The target was peptide methionine sulfoxide reductase B4, with the sequence MADLVTVVKKTEEEWRAVLSPEQFRILRQKGTETPGTEEYDKFFEEGIFSCIGCKTPLYKSTTKFDAGCGWPAFFEGLPGAINRAPDPDGRRTEITCAVCDGHLGHVHKGEGYSTPTDERLCVNSVSINFNPAKPSSIT

The starting binder was a nanobody (VHH), with the sequence QVQLQESGGGLVQPGGSLRLSCAASGSIDDNVQAGWYRQAPGKQREPVAISFTGGATKYAEPVKGRFTISRDNAQNKVYLQMNSLKPEDTAVYYCWLFDVTLAEESWGQGTQVTVSS

Folding the sequences together gives this model.
């Protein structure tokens, strides 16, 4: 029997219980992080960025690059982790967590950065949390 | 890095079923994402099914309802049950693991699936 596509479902009240007000505004209400709150914009430590709501791993640190835009930018998400949908006005393409539908930001194409993909996933820092990679057990 | 070996591929008629297995040399636990990818001739390798940490699954649209990813952590195995197979499912299928703690991925060598009458 095939599993249906699984999306983490919480009520608005359940989400408010586990998210700060700003996290809720951005992750659940599709807000955009205020300039100057860019905890991860110039952050280049080795590890994994995960969804703040459902903890699903979303980006490897190795896909992060400095786009000069004031928000953390990635050229690629982990496989299957990122959904895309056009905004209602058709100008931008929203990116969301594939597991909980949380708003992450927007993806842009065709900008000509010297990265391996044609995409810049521009992500609100409050939508993600960083976990450092543990050293490999190579001895 | 975990070593991965796929099995269960082969030639099958349209409408048939196959079950792919992937044996991992190391432990599969809750810190590992597992998946299956495929690559048809002349195309890019594409994800088919992902089993996320925490148990959520996601499927590529053409395989939704027909394919099921599962895993047996006690036996260090990942499976792909493929039902109602179509000629467009013909591809080499690759097992993939991602260790979230180490930020490391592993790939299998691939197993051929051919759907033809």
């Amino acid at each position: 029997m095939a599993d249906l596509v699984t999306v983490v479902k919480k009520t608005e009240e359940e989400w408010r219980a586990v998210l700060s007000p700003e996290q809720f505004r951005i992750l659940r209400q599709k807000g955009t992080e205020t300039p100057g709150t860019e905890e991860y914009d110039k952050f280049f430590e080795e590890g994994i960025f995960s969804c703040i709501g459902c903890k699903t791993p979303l980006y490897k640190s190795t896909t992060k690059f400095d786009a000069g835009c004031g928000w953390p930018a990635f050229f690629e998400g982990l496989p299957g982790a990122i959904n895309r949908a056009p905004d209602p006005d058709g100008r931008r393409t929203e990116i969301t967590c594939a597991v909980c539908d949380g708003h992450l930001g927007h993806v842009h194409k065709g900008e000509g950065y010297s990265t391996p993909t044609d995409e810049r996933l521009c992500v609100n820092s409050v939508s993600i949390n960083f976990n450092p990679a543990k050293p490999s057990s190579i001895t | 890095q975990v070593q991965l070996q796929e099995s269960g591929g082969g030639l099958v008629q349209p409408g048939g079923s196959l079950r792919l297995s992937c044996a991992a040399s190391g432990s599969i636990d809750d810190n590992v994402q597992a998946g299956w990818y495929r690559q048809a001739p002349g195309k890019q390798r594409e994800p088919v099914a992902i089993s996320f940490t925490g148990g959520a699954t996601k499927y590529a649209e053409p395989v939704k309802g027909r394919f099921t990813i599962s895993r047996d952590n006690a036996q260090n195995k990942v499976y792909l049950q493929m039902n109602s197979l179509k000629p467009e499912d013909t591809a080499v299928y690759y097992c993939w693991l991602f260790d979230v703690t180490l930020a490391e991925e592993s790939w299998g060598q691939g197993t051929q699936v051919t759907v033809s009458s």

The site combined strand residues of the target, including I48, K60 and N83, with loops around P57, L78 to A81, V99 and K134. In the starting model, binder Y37 and W96 rested against target P79. From CDR2, F52 covered target T56, G80, A81 and V99, while K58 hydrogen-bonded to target N83 and the G80 backbone. From CDR3, F98 lay against target I48, K60 and L78.

Each effect reported here rests on how a structure prediction model rated the interface, so structures and outcomes alike were computed, not measured. Residues are numbered sequentially along each chain, without an antibody scheme. All mutations were in the binder, and each design was made from and compared with the best so far, the incumbent.

The first design combined A56P in CDR2 with E104D in CDR3 and was strongly disfavored by the calculation. Binder A56 had contacted target T6 and V99, whereas E104 had only grazed target S136. The mutant could not be placed reliably on the target. Proline restricts the backbone and may have distorted CDR2, but the two mutations could not be separated.

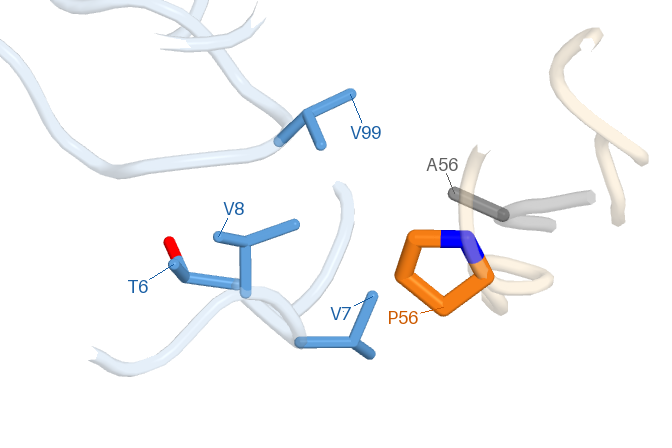
A56P beside target T6, V7, V8 and V99, with the old side chain in gray, the new one in orange and the target residues in blue. These views use one predicted model apiece and draw its polar contacts as dashes; the discussion ignores those that don't recur across predictions.

Pairing A56P with L102E was also predicted to be very harmful. Binder L102 had made only marginal contact with target A133, K134 and P135, and again no dependable binding geometry emerged. Suspicion fell on the proline common to both designs, although neither tested it alone.

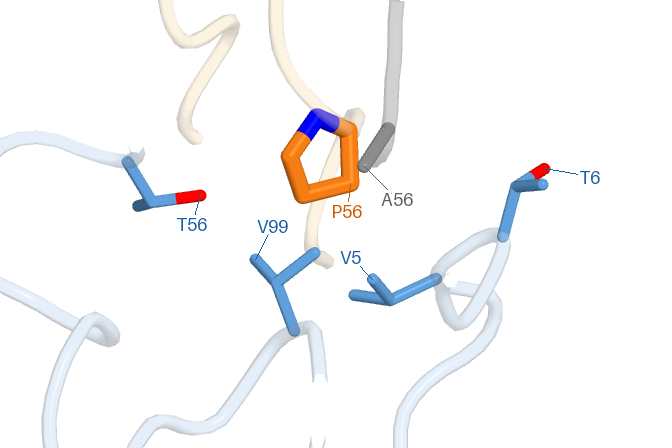
A56P with target V5, T6, T56 and V99.

The calculation disfavored the single mutation F52L. The binder's phenylalanine had spanned target T56, G80, A81 and V99, and with leucine the placement of the nanobody became uncertain. Since leucine is also hydrophobic, this patch seemed to need the breadth or flatness of the ring.

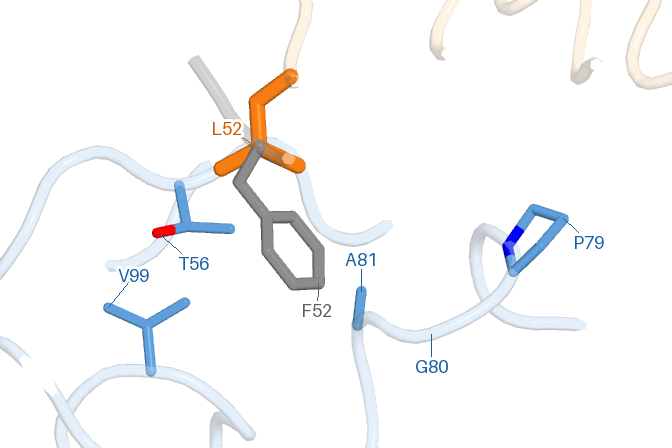
F52L with target T56, P79, G80, A81 and V99.

F52P, at the same position, was predicted to be very harmful. No credible arrangement of the complex was found. Proline both removed the aromatic surface and constrained the backbone, which could explain a larger penalty than that of leucine.

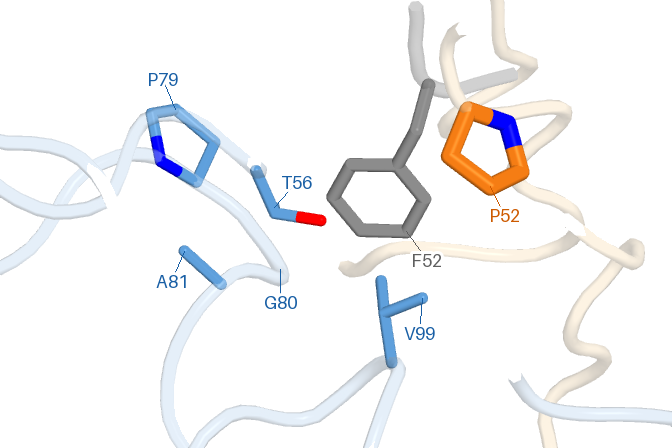
F52P with target T56, P79, G80, A81 and V99.

In CDR3, T101Q was predicted to be harmless but offered no advantage, and it was not retained. Threonine had lain against target K134, with a hydrogen bond between their backbones. Glutamine lost both interactions and merely brushed target A133, while binder V100 gained contact with target I48. Either that gain compensated, or the original contacts contributed little.

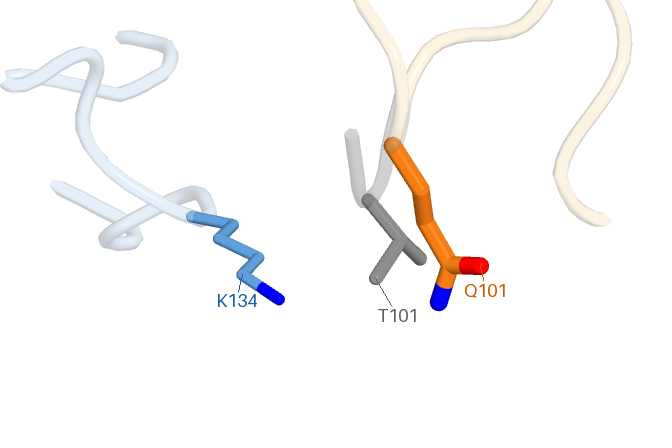
T101Q with target K134.

The design carrying F52Y and V100L was heavily disfavored. Binder F52 had occupied the patch around target G80, and V100 had touched target P57, but the mutant complex was too uncertain for new contacts to be assigned. The added hydroxyl or the longer aliphatic side chain might each have been difficult to accommodate.

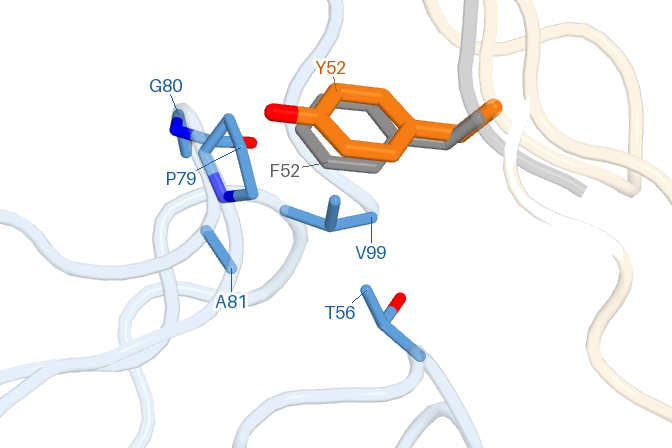
F52Y laid onto the earlier design's pose, with target T56, P79, G80, A81 and V99.

Together, I50D and W96Y were neutral in the calculation, leaving the starting design as the incumbent. Tyrosine preserved the tryptophan's contact with target P79, and aspartate, like isoleucine before it, only skirted that loop. Binder Q33 gained a hydrogen bond to the target P79 backbone, while binder K58 lost its packing against target G80. A smaller aromatic ring thus appeared adequate at position 96, at least in this pairing.

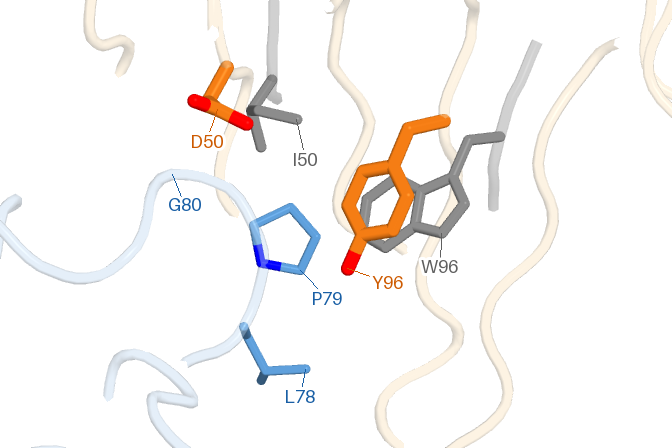
W96Y and I50D with target L78, P79 and G80.

F98I with T101E was favored by the calculation, and this design became the incumbent. Isoleucine kept the contacts with target K60 and L78 but gave up I48, which binder V100 now reached. Glutamate retained the packing and backbone hydrogen bond with target K134 and added a salt bridge to it. Elsewhere, binder Q33 bonded to the target P79 backbone and binder A103 met target G47. The charge pair was a plausible source of the gain, although neither mutation was made alone.

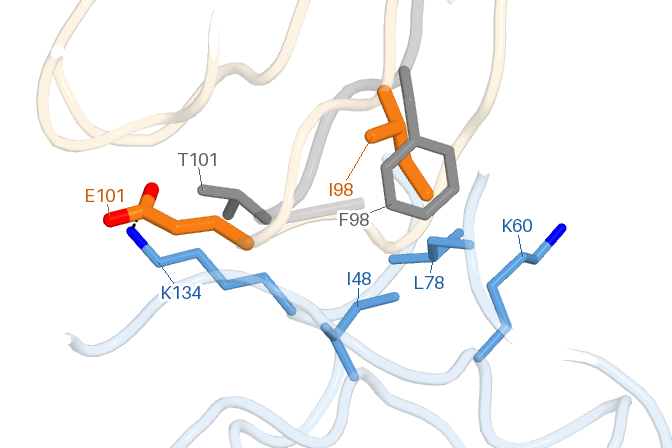
F98I and T101E with target I48, K60, L78 and K134.

On this new background, E101V was predicted to be harmful. Valine still lay against target K134 and kept the backbone hydrogen bond, but it could not form the salt bridge. A new contact between binder E61 and target A2 did not make up the difference. The comparison suggested that the negative charge was useful in this pose, and glutamate stayed.

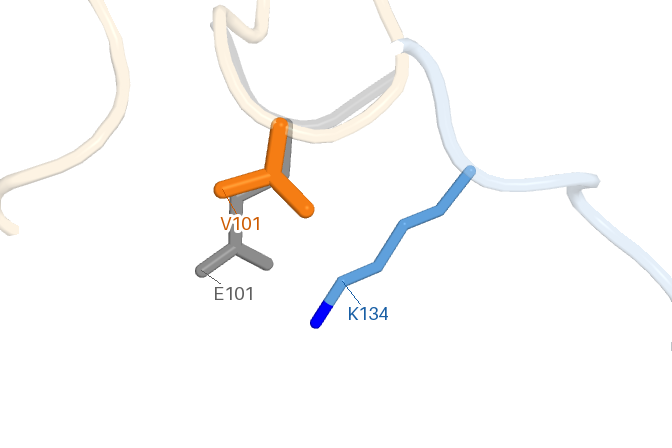
E101V with target K134.

A56P, now introduced alone, was disfavored. Binder residue 56 exchanged target V99 for V7, and binder F52 lost target A81. Binder K58 gave up its hydrogen bond and packing at target G80, bonding instead to the backbone of target L4 and V5. Proline apparently turned CDR2 contacts away from the G80 loop and toward the target's N-terminus, in keeping with the poor showing of both earlier designs that contained it.

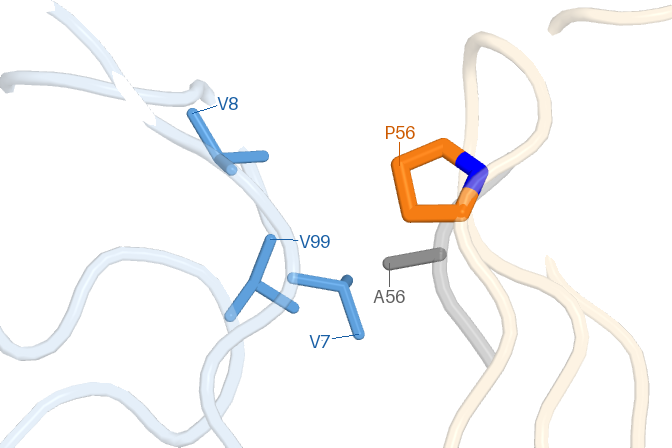
A56P with target V7, V8 and V99.

The CDR2 mutation Y59A was predicted to be helpful and was carried forward. Tyrosine had scarcely reached target D3, and alanine was similarly marginal to target A2, so the local contacts did not explain the result. Binder framework residue P47 did gain contact with target P79, which raised the possibility that removing the large ring let the nanobody settle more closely.

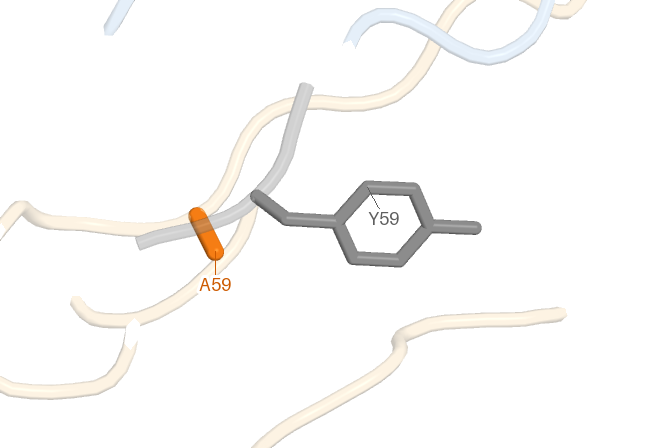
Y59A, with no target residue close enough to be drawn.

The calculation also favored V100G, which entered the incumbent. Valine had rested on target I48 and P57, whereas glycine formed a hydrogen bond through its backbone to target N131, and the pose shifted. Binder I98 gained target I48, and binder Q33 both packed against target P57 and bonded to its backbone. In exchange, binder F52, T53 and A56 lost contact with target T56, P57 and V99, respectively. Glycine's small size and conformational freedom probably allowed an approach that branched valine had hindered.

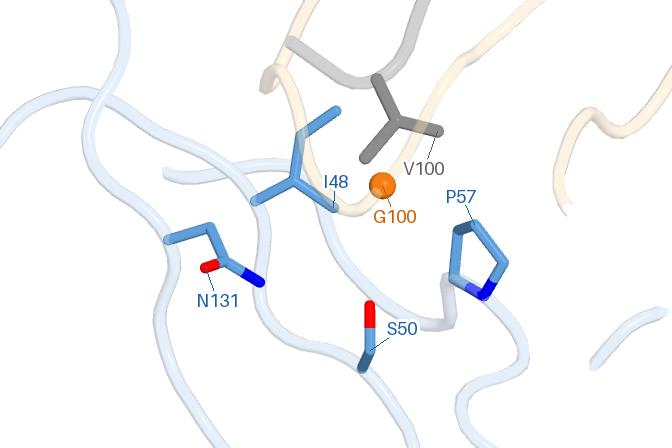
V100G with target I48, S50, P57 and N131.

E105W was predicted to be very harmful. Binder E105 had formed a salt bridge with target K60, and tryptophan, although it contacted target K60 and I48, could not pair with the charge. Binder I50 and F52 gained packing, but binder Q33 lost its bond to target P57, binder P47 left target P79, and binder I98 left target I48. Added hydrophobic bulk seemed a poor substitute for the ion pair and may also have displaced its neighbors.

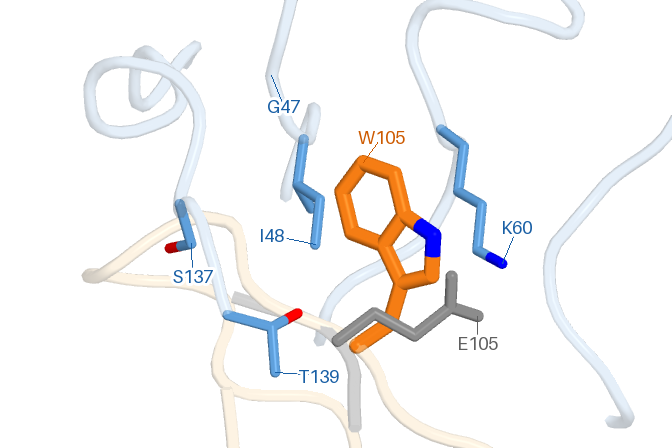
E105W with target G47, I48, K60, S137 and T139.

D99S was neither favored nor disfavored, and the incumbent stood. Aspartate had only grazed target I48, and serine was just as peripheral to target I48 and P57. Unlike the charge at binder position 105, this one had no evident partner and appeared dispensable.

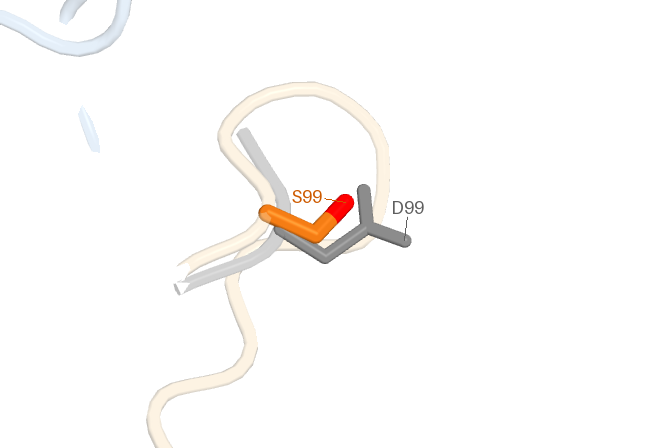
D99S, with no target residue near enough to be shown.

The CDR2 pair G55T and T57H was predicted to be harmless, without a gain that would carry it forward. Binder position 55 went from no consistent contact to a glancing one with target T6. Position 57, previously just in reach of target D3, now also brushed L4 and V5. Such light contacts with the target's N-terminal segment seemed to count for little.

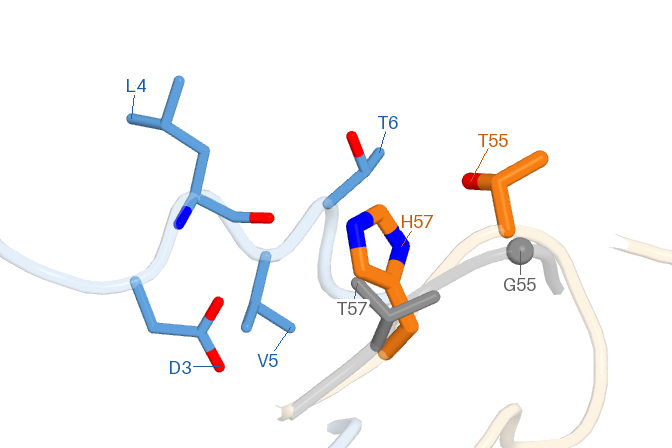
T57H and G55T with target D3, L4, V5 and T6.

Combining I98V with G100V was strongly disfavored by the calculation. Binder I98 had engaged target I48, P57, K60 and L78, whereas the shorter valine hardly reached I48. Restoring valine at position 100 replaced the hydrogen bond to target N131 with packing against target P57. Binder Q33 lost its bond to the P57 backbone, although binder F52 recovered target T56. The reversal at position 100 was expected to carry a cost, and lost packing at 98 probably added to it, but their shares were unresolved.

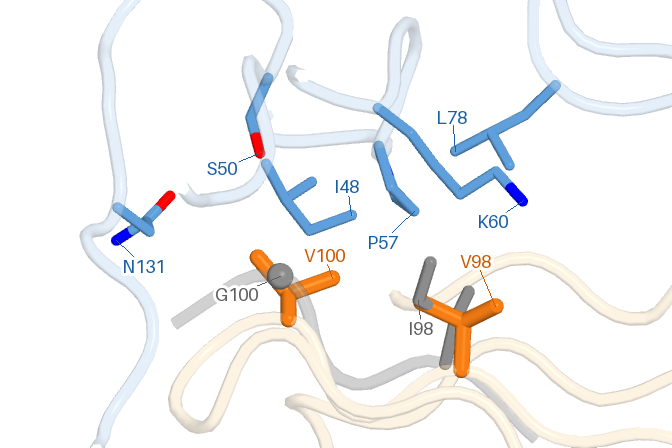
I98V and G100V with target I48, S50, P57, K60, L78 and N131.

The best design overall carried Y59A, F98I, V100G and T101E. The calculation favored it strongly over the starting nanobody, and its interface was predicted with moderate confidence. Its sequence was QVQLQESGGGLVQPGGSLRLSCAASGSIDDNVQAGWYRQAPGKQREPVAISFTGGATKAAEPVKGRFTISRDNAQNKVYLQMNSLKPEDTAVYYCWLIDGELAEESWGQGTQVTVSS

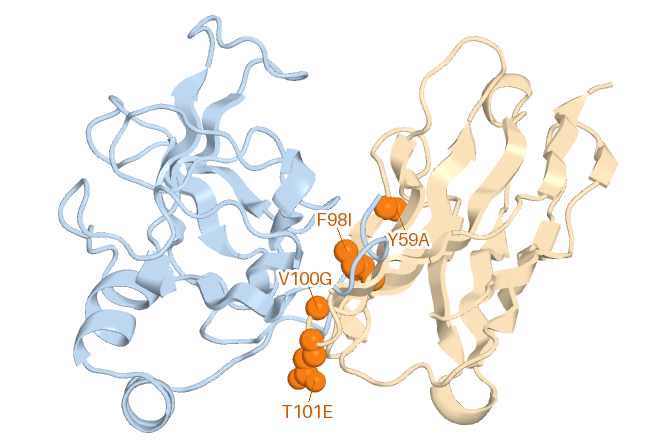
The whole final complex, with the target in pale blue, the binder in pale orange and the side chains that differ from the start as orange spheres.

Taken together, the predictions favored a binder that surrounded target P79 with aromatic and aliphatic side chains, here Y37, P47, I50 and W96, although aspartate at 50 and tyrosine at 96 were tolerated together. Alongside these, phenylalanine was preferred at binder position 52, against target G80, A81 and V99, with binder K58 hydrogen-bonding to target G80 and N83. On the adjoining surface, the favored arrangement placed binder I98 across target I48, P57, K60 and L78, binder Q33 at the target P57 backbone, and the small binder A103 against target G47, I48, N131 and A133. Less bulk was preferred at two binder positions, with alanine at 59 and glycine at 100, whose backbone reached target N131.

The predictions also favored acidic side chains facing the target's lysines, most clearly binder E105 opposite target K60. Binder E101 was preferred to valine when it paired with target K134, although that pair was not among the main contacts of the final model. The changes to avoid were proline at binder positions 52 and 56, leucine at 52, tryptophan at 105, and the combinations of F52Y with V100L and of I98V with G100V. The substitutions tried at the peripheral binder positions 55, 57 and 99 made little predicted difference.